Designing a minibinder against a Kazal-like domain-containing protein from Harpactorini

A leucine near the end of a short target helix offers a binder both a greasy side chain to lean against and a backbone open to hydrogen bonding. It belongs to a Kazal-like domain-containing protein from Harpactorini, which also presents a long, largely hydrophobic helix. The binder has 74 residues arranged in two helices. All structures and binding outcomes here are computed predictions, and none has been measured in an experiment.

Target sequence: MKQTVNLKFLLIAILMTISMTKLAEGQCTNNIPCTSEYNPVCARQDTSYRTFSNRCVFNRENLCARTGAEWEFVRVGQCE

Starting binder sequence: NPLKKAVEIKIGQVKIQMKIVIILIKIVLYQMKKNGPKYGKELKMMKMILLKQLKKNIKEYKRLKKVYKNVLNQ

Folding the sequences together gives this model.
């Protein structure tokens, strides 16, 4: 039954909802295995280029990246 | 495929978060209408926080959908 919403309870619910998204941030790459195969891909972030050892490692890095820190796929193979 | 499963889980989590945030926004808007100026400062703050969070969730959802496409196309 939804009678009266206590504003303090509402604020607590809001804060708990927001903070639940932050708990797993630091463990993302550690919990997702990728193979060690070498099938490199080249990616770019702004003006920086990086060779990832395979597509799994590249996609894992982007899965665990913060918004705005994504690597853009450039091409199959090493950079340069 | 553990990477595919991880992406699916994160997308599901963001979708659930968005649904909860939208419900909370609706509750805050209803309370703003009901209470008028009595709690206006607090309710405006809650609305601002929730709208900011929703905007972040939408950006994260779009990002995760891109990652998912890349995982499926590999």
């Amino acid at each position: 039954m939804k009678q009266t919403v206590n504003l303090k309870f509402l604020l607590i619910a809001i804060l708990m909802t927001i903070s639940m998204t932050k708990l797993a941030e630091g463990q993302c790459t550690n919990n997702i295995p990728c193979t060690s195969e070498y099938n490199p891909v080249c990616a770019r972030q702004d003006t920086s280029y990086r060779t990832f050892s395979n597509r799994c490692v590249f996609n894992r890095e982007n899965l665990c990246a913060r918004t705005g820190a994504e690597w853009e796929f450039v091409r199959v193979g090493q950079c340069e | 495929n553990p990477l595919k499963k991880a992406v699916e889980i994160k997308i599901g989590q963001v979708k659930i978060q968005m649904k909860i945030v939208i419900i909370l926004i609706k509750i805050v808007l209803y309370q703003m209408k009901k209470n008028g100026p009595k709690y206006g400062k607090e309710l405006k703050m809650m609305k601002m926080i929730l709208l900011k969070q929703l905007k972040k969730n939408i950006k994260e959802y779009k990002r995760l959908k891109k990652v998912y496409k890349n995982v499926l196309n590999q």

That leucine is target Leu63. At the start, binder Val7, Lys10 and Val67 gather around it, and binder Arg63 hydrogen-bonds to its backbone. Farther along, binder Leu24, Met46 and Leu50 lie against the target's long helix. Each mutant is built on the best design so far and compared with it.

1. With L64Q and Q74E, the mutant ranks about level with the starting design. Binder Leu64 only grazes target Leu63, whereas Gln64 rests against it and hydrogen-bonds to its backbone. Binder Glu74 keeps the contact with target Arg55 and adds a bond to the backbone of Cys56. Bonds to the backbones of target Thr17 and Leu63 disappear elsewhere, perhaps offsetting these gains. Neither swap is kept.

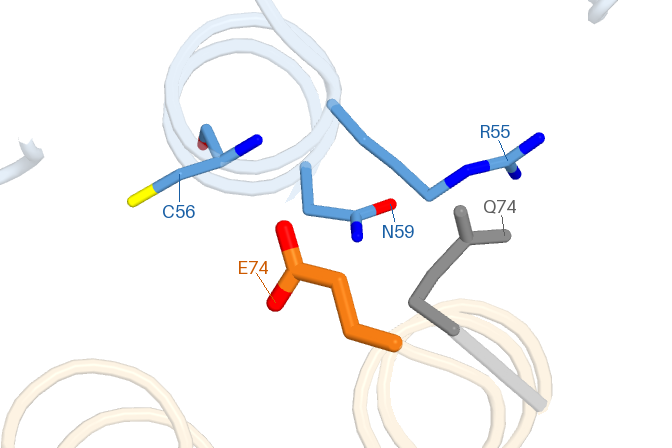
Q74E beside target Arg55, Cys56 and Asn59, with the old side chain gray, the new one orange and target residues blue. Each close-up shows one of several predicted models, with close polar atoms joined by dashes; the text goes by what most predictions agree on, which may be fewer bonds.

2. Y39L and I49D leave the ranking essentially unchanged. In the binder's loop, leucine meets target Leu7 as tyrosine does. Binder Ile49 merely brushes target Ile14 and Ile18, so little seems lost when aspartate makes no lasting contact. The starting design stays.

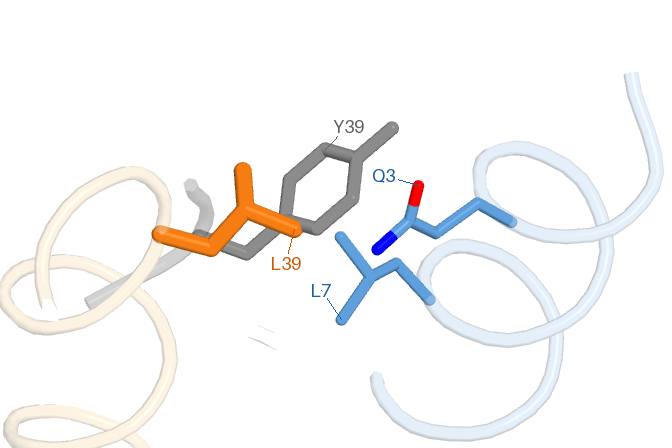
Y39L near target Gln3 and Leu7.

3. The mutant carrying L3F, Q53L, N70L and Q74E underperforms in silico. Binder Leu3 nestles among target Ile32, Cys56, Asn59 and Arg60; the bulkier phenylalanine reaches Leu63 but gives up Cys56 and Arg60. Binder position 53 loosens from target Ile18, and positions 70 and 74 hold no stable contact. Thinner packing is a plausible cause, though no single swap can be blamed. All are discarded.

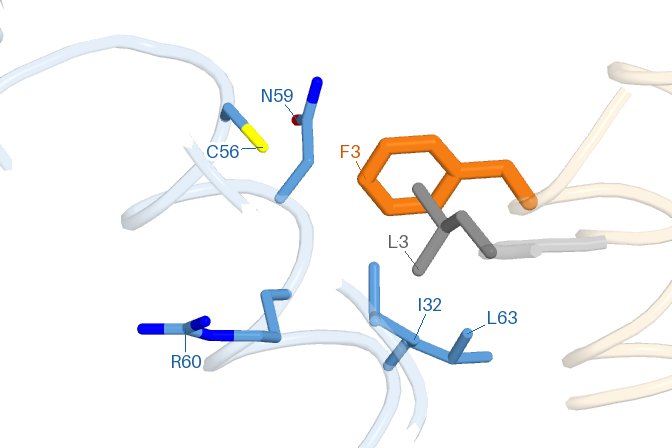
L3F among target Ile32, Cys56, Asn59, Arg60 and Leu63.

4. K34Y with R63Q makes no appreciable difference to the modelled interaction. Binder Arg63 bonds to the backbones of target Asn62, Leu63 and Ala65, while the shorter glutamine retains only the contact with Glu70. Binder position 34 loses a faint touch on target Gln3, and binder Lys59 gains one on target Thr67. The contacts do not explain why losing those bonds costs so little. The starting design remains.

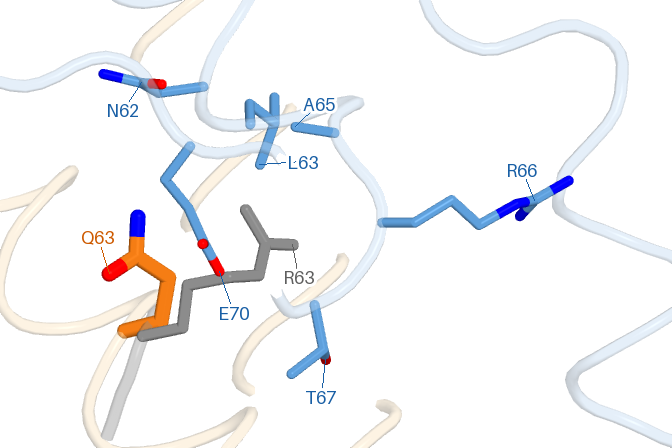
R63Q beside target Asn62, Leu63, Ala65 and Glu70.

5. Together, L24Q, K34E, I49L and Q53N outperform the starting design in silico. Binder Gln24 preserves leucine's contacts with target Ile14 and Thr17 and adds hydrogen bonds to Thr17 and the backbone of Ala13. Binder Asn53 stays against target Ile18 and gains a bond to Thr21, while binder positions 34 and 49 make little or no contact. The amides probably suit the threonine hydroxyls that interrupt this greasy helix. All four swaps carry forward.

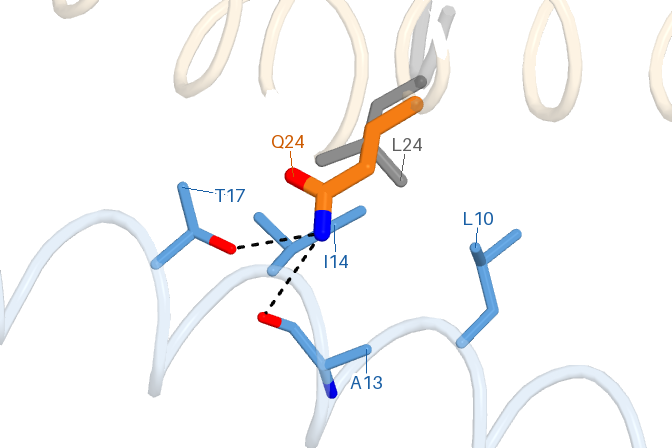
L24Q facing target Leu10, Ala13, Ile14 and Thr17.

6. With N53I, K56N, E60N and Q74Y, the modelled interaction gets weaker. Binder Ile53 still meets target Ile18 but has no polar group for Thr21, and removing binder Lys56 breaks a salt bridge to target Glu25. Binder Asn60 only skims target Thr67, and binder Tyr74 lies against target Arg55, both much as before. The lost polar pairings may explain the drop, and the swaps are set aside.

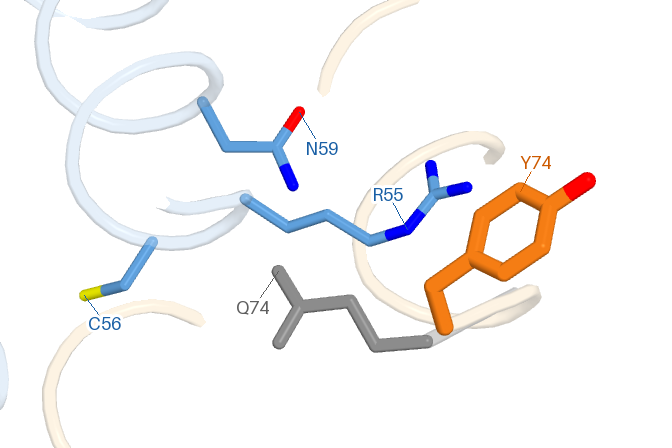
Q74Y next to target Arg55, Cys56 and Asn59.

7. Q24M and L49F produce a mutant that ranks lower. Binder Met24 touches target Ala13 and Ile14 but cannot reproduce glutamine's hydrogen bonds to Ala13 and Thr17. Binder Phe49 loses leucine's slight contact with target Ile18. This suggests that the amide is useful in this pose, although the second swap clouds the comparison. Neither is retained.

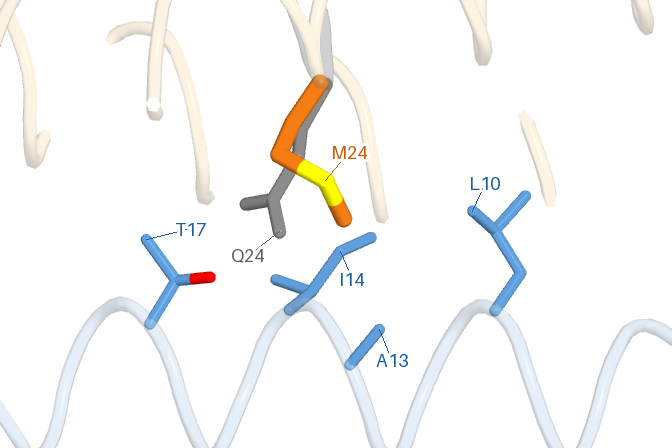
Q24M facing target Leu10, Ala13, Ile14 and Thr17.

8. After V7T and Q17L, the modelled interaction gets stronger. Binder Thr7, similar to valine in shape, stays against target Leu63. At binder position 17, hydrogen bonds to target Thr21 and the backbone of Thr17 give way to leucine packing against Met20 and Thr21. Covering the nonpolar methionine may be worth more than those bonds, though the swaps are not tested apart. Both join the best design so far.

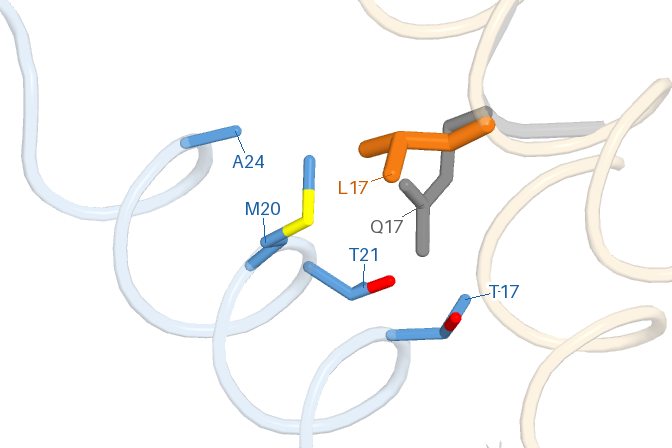
Q17L alongside target Thr17, Met20, Thr21 and Ala24.

9. The I22A and P37K mutant ranks about the same as the best design so far. Neither binder position has a lasting target contact before or after, which fits the result. Binder Lys59 leaves target Thr67 at no evident cost. The swaps are not adopted.

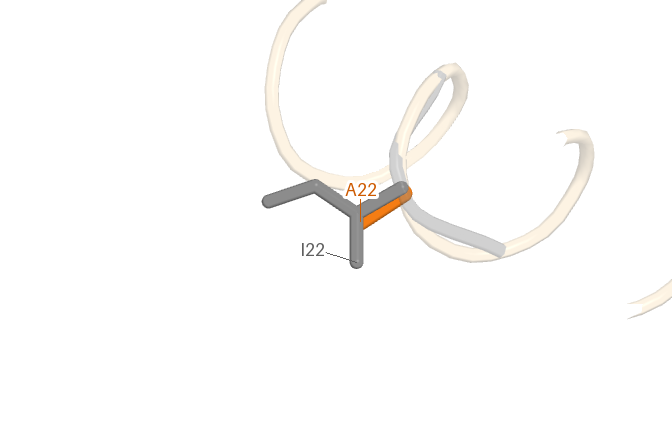
I22A, with no target residue near enough to be drawn.

10. Pairing I22A with E42L also leaves the ranking where it is. Binder position 42, like 22, does not engage the target with either side chain. A new hydrophobic residue presumably has little to offer without a surface to cover, and the best design so far is unchanged.

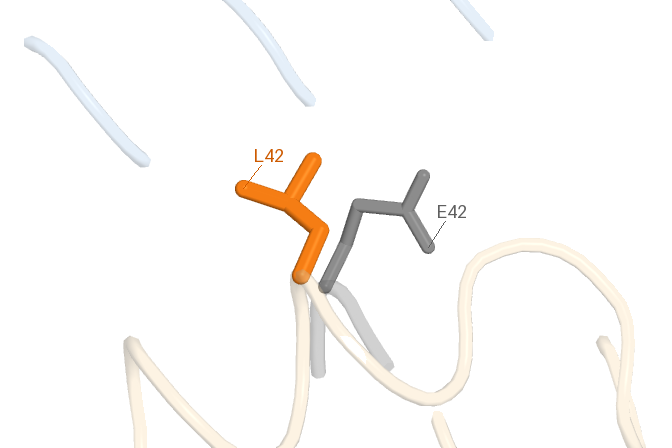
E42L, with no target residue close enough to appear.

11. Q31F and V71N give a mutant that underperforms in silico. Binder Phe31 reaches target Leu7 and Leu10, where glutamine has no stable partner, and binder Asn71 adds a hydrogen bond to valine's contact with target Asn59. Meanwhile binder Lys59 leaves target Thr67, and binder Gln74 loses its bond to the backbone of target Cys56. These mixed changes do not clearly explain the result. Both swaps are dropped.

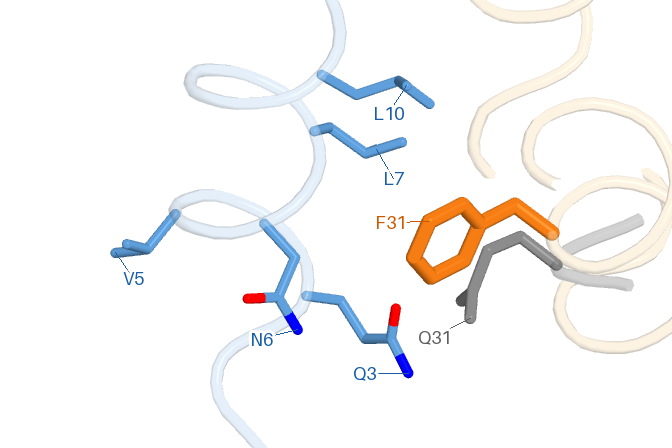
Q31F near target Val5, Leu7 and Leu10.

12. With L54Q and E60N, the mutant ranks higher. Binder Glu60 bonds only to target Thr67, whereas Asn60 also settles against Ala24 and Glu25 and hydrogen-bonds to the latter. Binder position 54, previously out of contact, now grazes target Thr17 and Met20. The pose shifts: binder Val14 meets target Ala24, binder Met18 meets target Met20, and binder Lys10 bonds to the backbone of target Leu63, while binder Gln24 surrenders its hydrogen bonds. Removing a negative charge near target Glu25 may permit this approach. E60N also appears in mutant 6 without these contacts, so any benefit seems to depend on the surrounding residues. Both swaps carry forward.

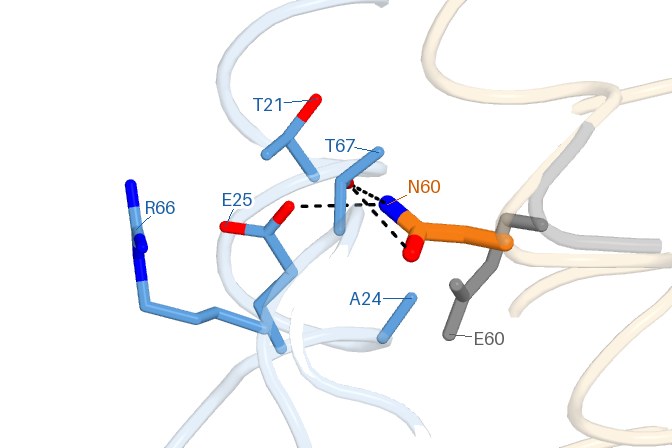
E60N among target Thr21, Ala24, Glu25 and Thr67.

13. Under T7V, E34K, N57L and N60E, the modelled interaction weakens. Binder Asn57 bonds to target Thr21 and to the backbones of Thr17 and Thr21; leucine can only lean on Thr21. Binder Glu60 lets go of target Ala24 and Glu25 and scarcely reaches Thr67, while contacts at binder positions 7 and 34 are unchanged. The pose moves, restoring binder Gln24's bonds but undoing the gains at Lys10, Val14 and Met18. The missing asparagines are the likeliest cause, and nothing is kept.

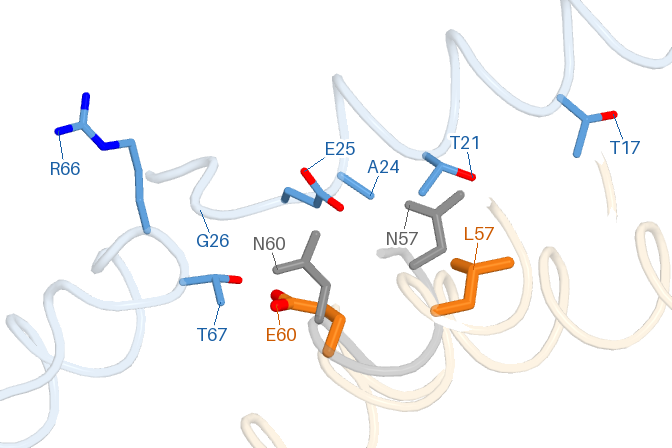
N60E and N57L beside target Thr17, Thr21, Ala24, Glu25 and Thr67.

14. R63Q combined with V71I ranks lower. Binder Arg63 now bonds to the backbone of target Ala24 as well as Asn62, Leu63 and Ala65, bridging the ends of both target helices. Glutamine only touches target Glu70, and binder Asn60 loses target Glu25. Binder Ile71 meets target Asn59 as valine does. Since R63Q is tolerated in mutant 4, arginine may matter more in the shifted pose, although V71I could contribute. Both swaps are discarded.

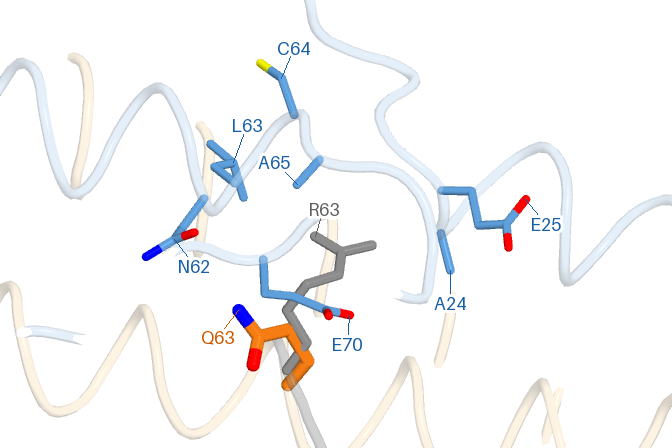
R63Q near target Ala24, Asn62, Leu63, Ala65 and Glu70.

15. The mutant with T7V, L17R, N53H and N60E underperforms in silico. Binder Arg17 trades leucine's contact with target Met20 for a bond to Thr21, and binder His53 leaves target Thr17 for Ile18 and Thr21. Binder Glu60 keeps only target Thr67, while binder position 7 remains on target Leu63. The pose shifts with the same gains and losses elsewhere as in mutant 13. Both mutants carry T7V and N60E, and repulsion between binder Glu60 and target Glu25 is a plausible common cause. The best design so far stands.

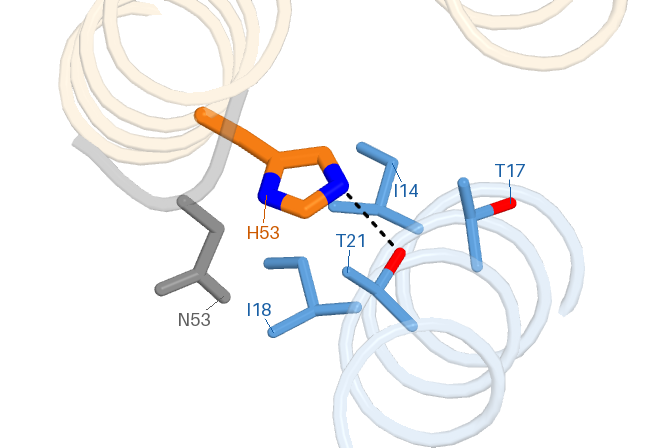
N53H facing target Ile14, Thr17, Ile18 and Thr21.

16. With K15I and N57L, the modelled interaction gets far weaker. Binder Leu57 touches target Thr17 and Met20 but lacks asparagine's hydrogen bonds to Thr17 and Thr21. The binder repositions, and even its distant Pro2 and Leu3 lose contacts with target Pro33, Ile32 and Cys56. Binder position 15 has no stable target partner in either form, so suspicion falls on N57L, though an indirect effect of K15I remains possible. Neither swap survives.

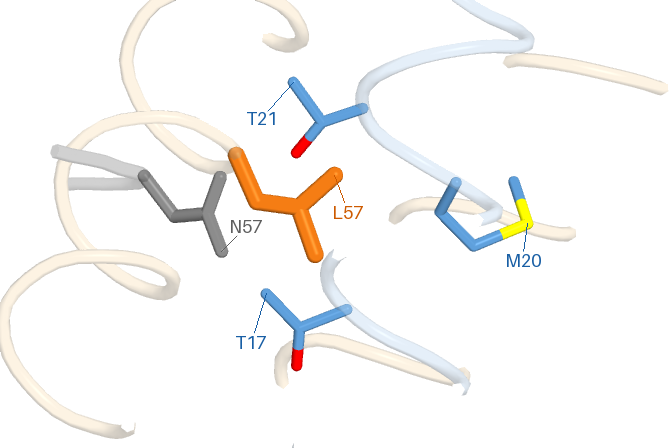
N57L alongside target Thr17, Met20 and Thr21.

17. Q13E, L17Q, Y39F and R63M send the mutant far lower in the ranking. Beforehand, binder Gln13 brushes target Leu23, binder Leu17 covers target Met20, binder Tyr39 meets target Gln3, and binder Arg63 bonds to the target backbone. No reliable pose emerges for the mutant, so its contacts cannot be read. Methionine cannot donate arginine's hydrogen bonds and glutamine is less greasy than leucine, but these explanations remain conjecture. The swaps are rejected.

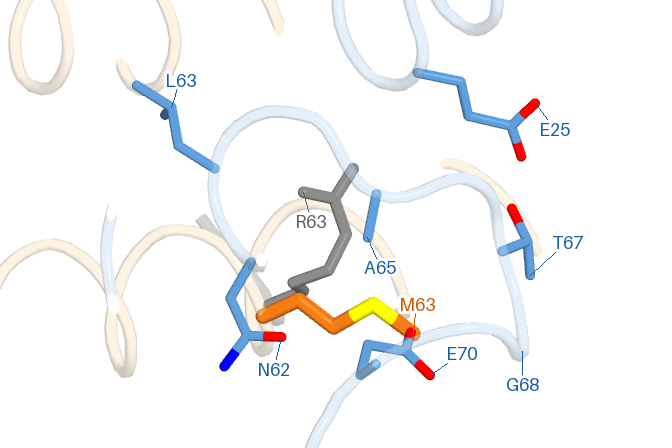
R63M, laid onto the earlier design's pose, near target Asn62, Leu63, Ala65 and Glu70.

The best design overall is mutant 12, which ranks far higher than the start and has a confidently predicted interface. It carries V7T, Q17L, L24Q, K34E, I49L, Q53N, L54Q and E60N.

Final binder sequence: NPLKKATEIKIGQVKILMKIVIIQIKIVLYQMKENGPKYGKELKMMKMLLLKNQKKNIKNYKRLKKVYKNVLNQ

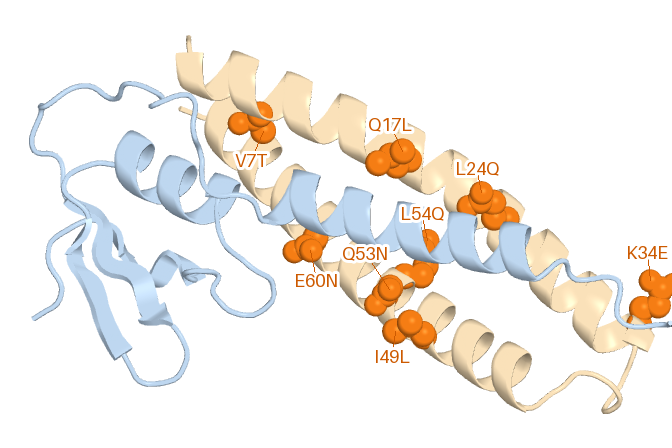
The final complex, with the target pale blue, the binder pale orange and side chains that differ from the start as orange spheres.

The predictions favor a binder that covers the target's long helix with nonpolar side chains: binder Val14, Leu17, Met18 and Val21 around target Met20, and binder Leu43, Met46 and Leu50 along the stretch from target Leu7 to Ile14. At the other end, binder Leu3 fits beside target Ile32 and Cys56, while binder Thr7, Lys10 and Val67 surround target Leu63.

Between these patches, they favor hydrogen-bonding side chains: binder Asn53 and Asn57 toward target Thr17 and Thr21, a neutral Asn60 toward target Glu25 and Thr67, and binder Arg63 reaching the backbone at the ends of both target helices. They disfavor mutants with leucine at binder position 57 and, in the final pose, those that restore glutamate at 60, replace Arg63 or put a polar residue at 17. Mutants with phenylalanine at binder position 3, 31 or 49 also rank lower, and swaps made only away from the interface bring no predicted gain. Because every mutant combines swaps, each of these preferences is an inference.